The target is a DinB-like domain-containing protein from the Bacteroidota/Chlorobiota group. The site combines helical stretches, around positions 14–22 and 159–170, with loop segments around 57–60 and 92–95, and it presents aromatic, histidine and charged side chains.

Target sequence: MRTIPKADPSEIAPFYHGYLQMITEPDVMQALHSRLSAVLTLWGTLPPAKHDHAYADGKWTVKEVLGHIIDTERVMAYRALAFGRGETQPLPGFNENDYVKNALFQRRTLPDLLAEFEMVRKSSILLFANMSDEKLACQGIASGSPVTVRALASVILGHELHHSRILQERYL

The binder is a nanobody, numbered sequentially along its chain, and it starts without a confidently modelled pose.

Starting sequence: QVQLVESGGGLVQAGGSLRLSCAASGSISFMEFAGWYRQAPGKQRELVAAIMGDDDAYYADSVKGRFTLSRDNAKNTVYLQMNSLKPEDTAVYYCNVGEDRSYWGQGTQVTVSS

Predicted complex (target, then binder):
Amino acid sequence: MRTIPKADPSEIAPFYHGYLQMITEPDVMQALHSRLSAVLTLWGTLPPAKHDHAYADGKWTVKEVLGHIIDTERVMAYRALAFGRGETQPLPGFNENDYVKNALFQRRTLPDLLAEFEMVRKSSILLFANMSDEKLACQGIASGSPVTVRALASVILGHELHHSRILQERYL
Amino acid sequence: QVQLVESGGGLVQAGGSLRLSCAASGSISFMEFAGWYRQAPGKQRELVAAIMGDDDAYYADSVKGRFTLSRDNAKNTVYLQMNSLKPEDTAVYYCNVGEDRSYWGQGTQVTVSS
């Protein structure tokens, strides 16, 4: 399986730099793979009483945070697909609050969402693993800012790491 | 459906302080991601400071140690305390709530005279 280095901050918009700081692994591809088991373990062992828990009024529930992780990975993977396939048009941003509100994650179970996370992550891994160096270096405009295809792999990883950290710090 | 109102900008001498406020109203369910951006004439909008999911804050290198971001969830308000202001901090400051696609305020002018 090919390697992908952690993105340089110059490859993505400043508002994603916090996610880059979450990444300690030198190979993002290996980390994306190993995080699958880590997410299934961390989130999958939560007691049922926690599944609809939010640590404060107005915060997402555990299921909603996981749903947001899944939604974000799909958006970033689509951006990677599009720009790696030669898309020249700017791609829109997404409103994470509206997505969570409209997704109705409260109607789903945490095990069902984890099964979706596993499938989405495996799809992302295959997408990046089969890109050439030239395709990984492609740049596009997403949500008004330039980004490289390879930096989107770092965003996927760092975003999940960030939210898994919040889960451990605030929800448990 | 979400409205953001920035306040607290103005003219200040170098070395001075200002406190920016951003009040959110409307159909908003949380302030997990909220931050301040700025745009100087002829430059791109840049991140100044952001809260990312709890009390963790990210700061641009140019403002670390001088600016402090804070949040009052009961009032749906995020603040930027700006100390030791420099002429280089002159810009329109925009509040942003959300992550990838989010809501923006109208902006508030901060002018720092030398």

All structures and the effects of all edits are computed, not measured. Each trial alters the working design, the best one so far, and edits always refer to binder residues.

Trial 1 makes E32L+D54E+Y58M+G98D, and predicted binding deteriorates. The edits span all three CDRs, but neither version settles into a reliable pose, so contacts cannot explain the loss.

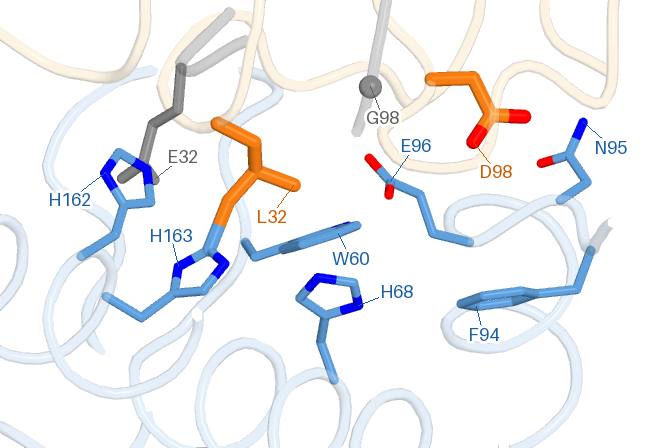
E32L and G98D near target W60, E96 and H162, with the old binder laid onto the new pose; old side chains are gray, new ones orange and target residues blue. Only one of the repeated predictions is pictured each time, with dashes for its possible hydrogen bonds; some don't hold up in repeat predictions, and the text doesn't count them.

In trial 2, R101I seems to do nothing for predicted binding. The CDR3 isoleucine lies against target G93, F94 and N95, where the arginine had no dependable placement. That packing brings no clear gain, and the starting design stays.

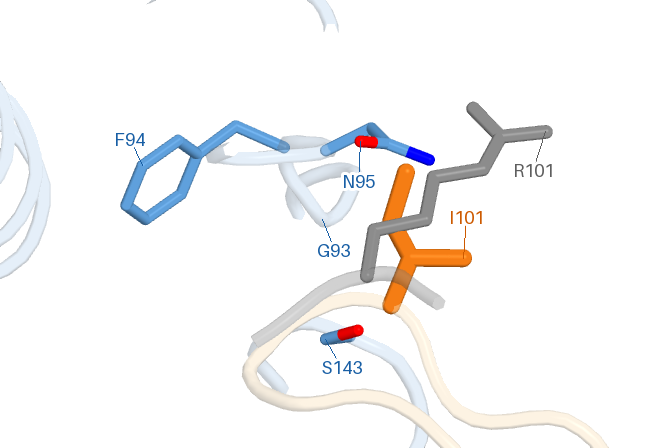
R101I beside target G93, F94 and N95.

Trial 3 builds I28G+E32D+F33L+M52L, which is predicted to be the stronger binder. A pose emerges in which CDR1's D32 forms a salt bridge with target R170 and CDR2's L52 rests on target G18. G28 grazes target K59, and L33 grazes F15, Y19 and H162. Smaller side chains may let the loops approach, though no edit can be credited alone. This becomes the working design.

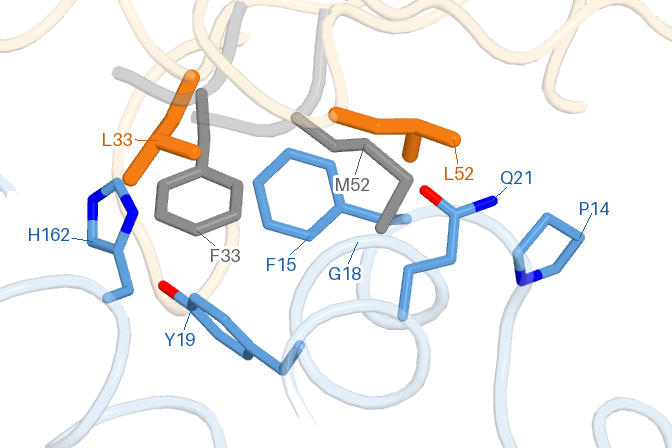
M52L and F33L near target F15, G18, Y19 and H162, with the old binder laid onto the new pose.

With L52S+E99A+D100Y+R101I in trial 4, predicted binding deteriorates sharply, and the pose becomes uncertain. Binder E99 had hydrogen-bonded to target H68, H159 and H163, while D100 formed a salt bridge with target R79. Neither replacement can keep those bonds, a plausible cause, although the packing residues at 52 and 101 change too.

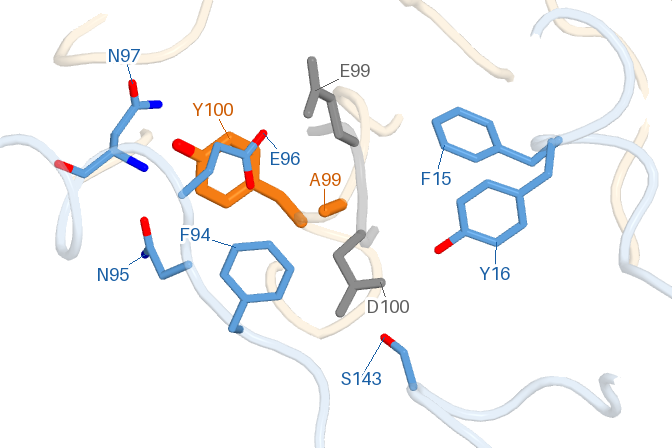
D100Y and E99A near target Y16, F94 and E96, with the variant laid onto the earlier pose.

In trial 5, S29A+D32A+L52D+S102D seems to hurt predicted binding, again leaving no reliable pose. Alanine at 32 cannot pair with target R170, and L52 gives way to a charge. Binder S102 had hydrogen-bonded to target E96, which an aspartate might repel.

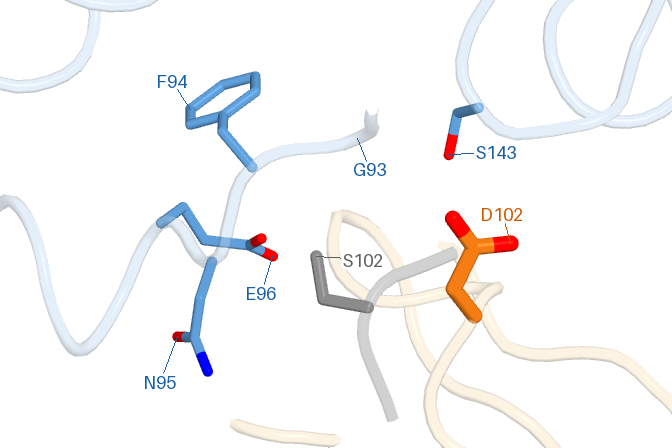
S102D near target F94, N95 and E96, with the variant laid onto the earlier pose.

Trial 6 builds A57S+R101G, a far stronger binder in the prediction. Position 57 has no steady contact before or after. R101 had leaned on target F15, whereas glycine only brushes F15 and Y16. Binder A50 now packs on F15, D32 on H162 and V2 on N97, although D100 loses a hydrogen bond to Y16. Removing the long side chain may allow closer seating, but the edits are not tested separately. Both are carried forward.

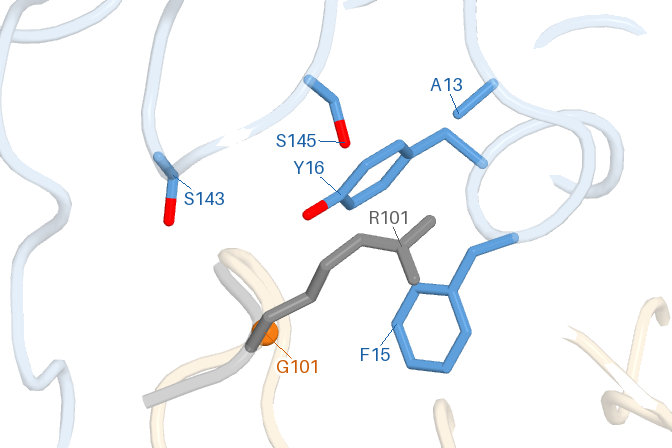
R101G near target F15, Y16 and S143.

With E99S in trial 7, predicted binding deteriorates. The glutamate reached target H68, H159 and H163, despite lying near the like-charged E96. Serine only skims Y19 and E96, so in this setting it appears to miss the histidines.

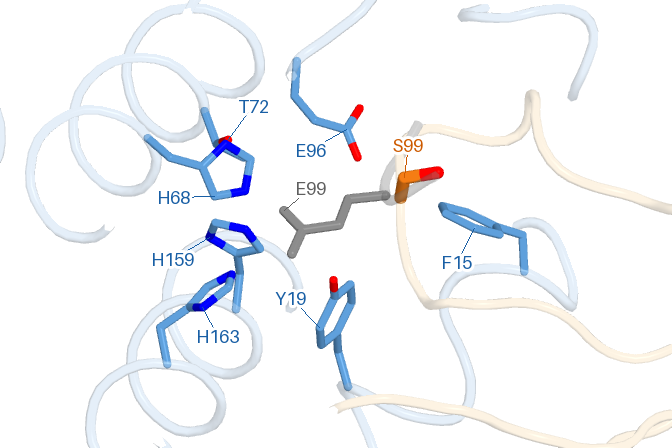
E99S among target Y19, H68, E96, H159 and H163.

In trial 8, F30I seems to hurt predicted binding badly. The CDR1 phenylalanine had no steady contact, and isoleucine only grazes target E96 and N97. Binder V2, D32 and L33 lose packing, which suggests an indirect effect on how this version of the loop sits.

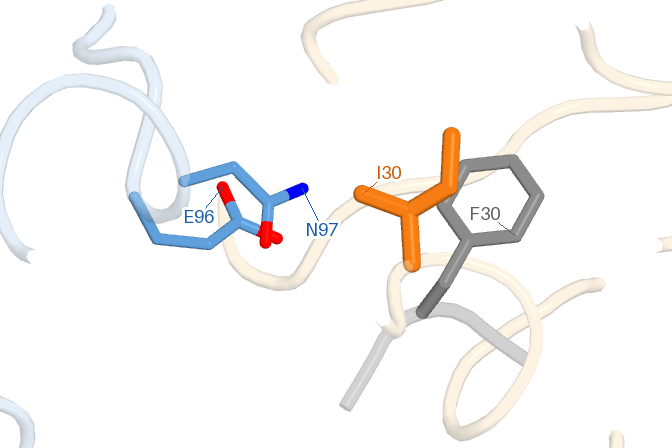
F30I beside target E96 and N97.

Trial 9 builds D55V, which is predicted to be a far stronger binder. The CDR2 aspartate had no steady partner, and valine scarcely reaches target R165. Elsewhere, binder F30 gains packing on E96 and N97, and L52 shifts from H17 to Y19, while D54 loses a salt bridge with R165 and D56 a hydrogen bond to Q21. Thinning a run of aspartates may help the binder reseat. D55V joins the working design.

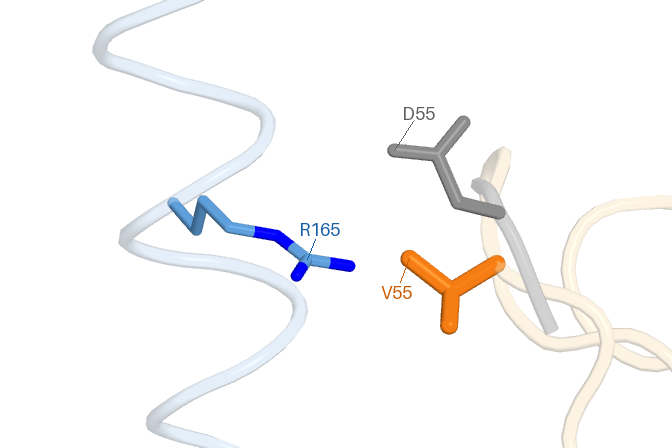
D55V near target R165.

With S29F+A34M+E99R in trial 10, predicted binding deteriorates sharply. Phenylalanine gives up S29's hydrogen bond to the target W60 backbone, and position 34 still just brushes F15. R99 forms a salt bridge with target E96 and packs widely, on Y16, T72 and M76 among others, but loses the glutamate's hydrogen bonds to Y19 and H159. A long cation may suit this pocket poorly despite its many contacts.

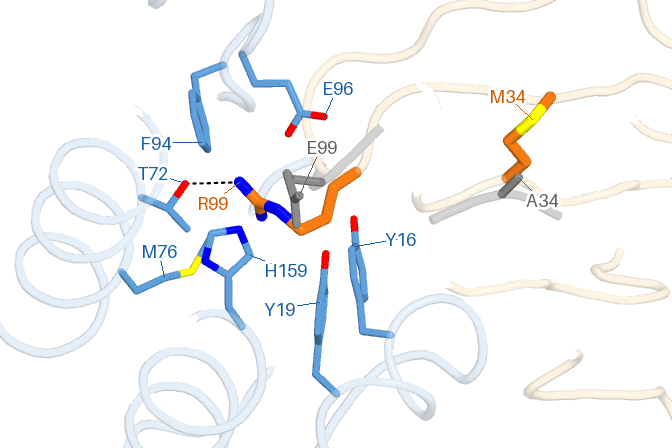
E99R and A34M with target Y16, Y19, T72, E96 and H159.

In trial 11, F30I+D56V+E99S seems to help predicted binding. I30 keeps packing on target E96, and position 56 remains without steady contact. S99 now hydrogen-bonds to target H68, E96 and H159, without the glutamate's charge conflict with E96. F30I and E99S each lost when tried alone on an earlier design, so their value appears to depend on context, whether D55V, D56V or each other. All three are carried forward.

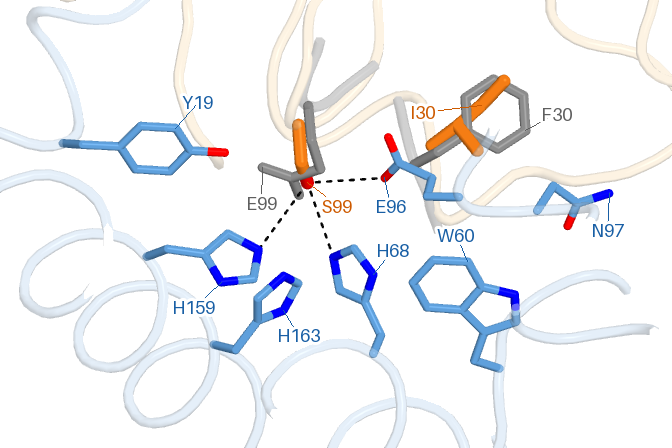
E99S and F30I near target H68, E96, N97 and H159.

Trial 12 builds S29G+G101K, the weaker binder in the prediction. Glycine gives up S29's hydrogen bond and packing at target W60, while lysine only grazes S143. Binder S99 also loses its bonds to H68 and H159, so either edit may have disturbed the seating.

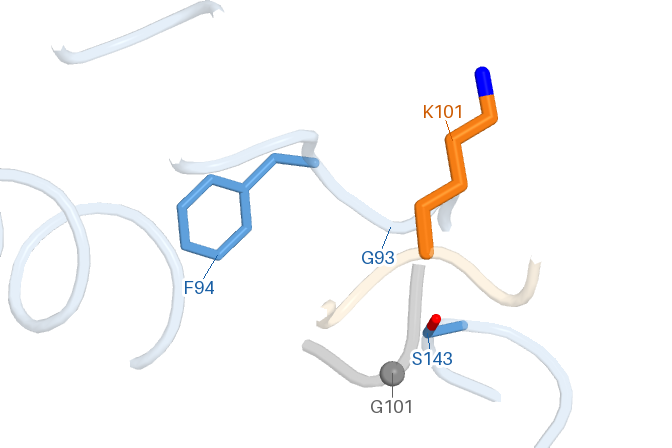
G101K near target G93, F94 and S143, with the old binder laid onto the new pose.

With L52V+G98T in trial 13, predicted binding deteriorates sharply, and no dependable pose remains. L52 had packed on target G18, Y19 and H162, a patch that valine may be too short to span. G98 lay close to target F15 and E96, where a branched side chain could crowd.

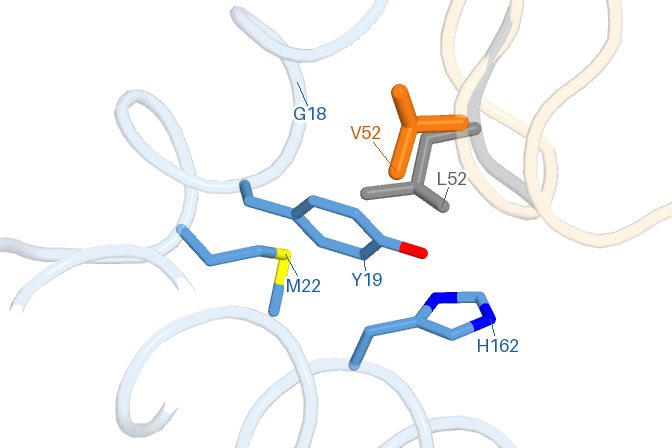
L52V near target G18, Y19 and H162, with the variant laid onto the earlier pose.

In trial 14, G28R+A50P+N96Y+S102D seems to hurt predicted binding badly. R28 gains a salt bridge with target E64 but loses the glycine's backbone hydrogen bonds to G58 and K59. D102 loses the serine's bond to the F94 backbone. Positions 50 and 96 still pack on target F15, though proline or a bulky ring could strain the binder. The blame cannot be divided.

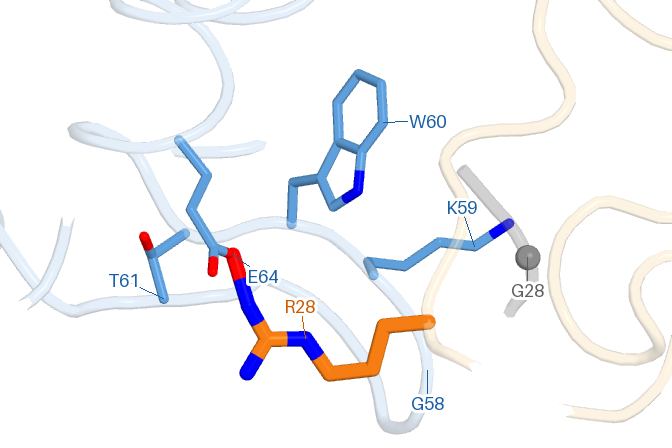
G28R near target G58, K59 and E64, with the old binder laid onto the new pose.

Trial 15 builds S29F+S102Y, predicted to be neither stronger nor weaker. Both serines trade hydrogen bonds to the target backbone for packing: F29 on Y55, K59, W60 and H163, and Y102 on G93, F94 and N95. The exchanges appear to balance overall, and the working design stays. S29F therefore seems less likely to explain trial 10's loss on its own.

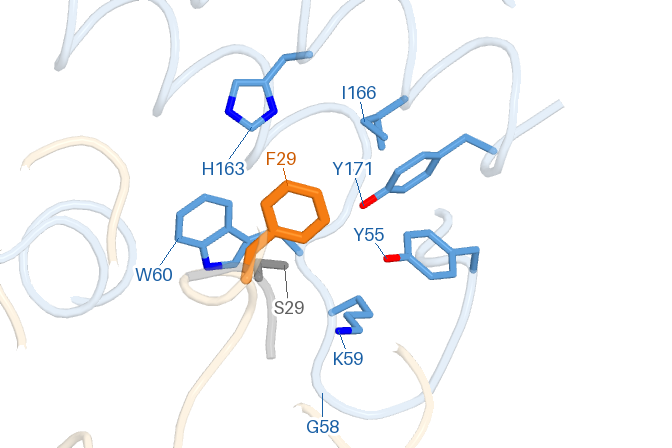
S29F beside target Y55, K59, W60 and H163.

With G35Y+Y103H in trial 16, predicted binding deteriorates sharply, and the pose is no longer reliable. Y103 had packed on target N95 and E96 and hydrogen-bonded to the backbone of E96 and N97, which the shorter histidine may not manage. Tyrosine at 35 also adds bulk where glycine sat near target F15.

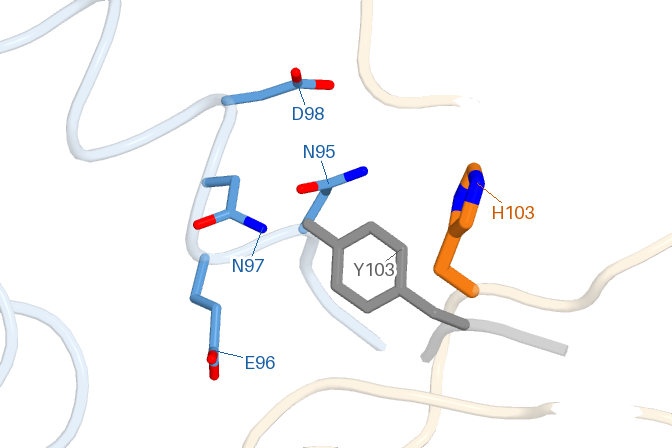
Y103H beside target N95, E96 and N97.

In trial 17, G35P seems to hurt predicted binding badly. Proline packs on target F15, which glycine only brushed, but binder I30, L33 and L47 lose packing on E96, Y16 and F15, respectively. Its rigid ring may distort the strand that supports these neighbours.

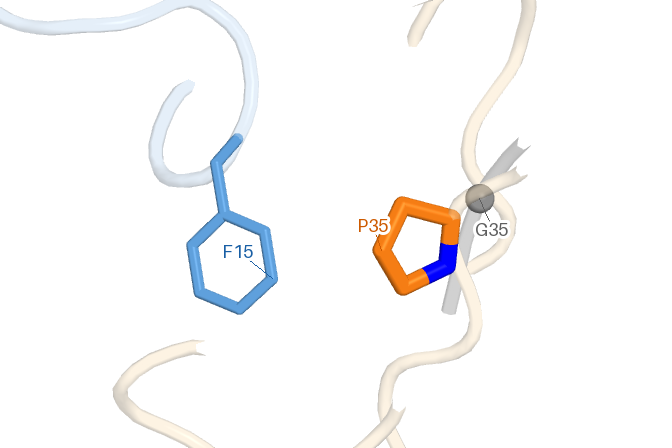
G35P beside target F15.

The best design is the one from trial 11, with a confidently modelled interface and far better predicted binding than the start. It carries I28G+F30I+E32D+F33L+M52L+D55V+D56V+A57S+E99S+R101G.

Final sequence: QVQLVESGGGLVQAGGSLRLSCAASGSGSIMDLAGWYRQAPGKQRELVAAILGDVVSYYADSVKGRFTLSRDNAKNTVYLQMNSLKPEDTAVYYCNVGSDGSYWGQGTQVTVSS

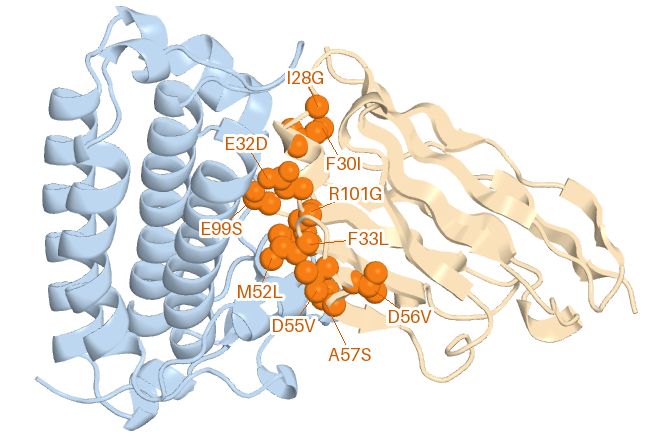
The final complex, with the target pale blue, the binder pale orange and side chains that differ from the start as orange spheres.

The predictions favor mainly nonpolar cover for target P14, F15, Y16, G18 and Y19, supplied by binder L33, L47, A50, L52 and Y58. Around that patch they favor acids at binder 32 and 100, facing target R170 and R79, and a hydrogen-bonding side chain at 99 for the histidines, with serine serving in the final context. Binder Y103 holds the target's 95–97 stretch, and G28 lies against the backbone of its 58–59 loop. Positions 29 and 102 accept serines or, as a pair, aromatic rings.

The predictions also favor valine over aspartate at 55 and keeping glycine at 35, 98 and 101. Proline at 35 is the clearest thing to avoid. Arginine at 99, aspartate at 102 and replacements for L52 are suspect too, though each was tried only alongside other edits. Throughout, a new contact appears to be worth little if it unseats the rest of the interface.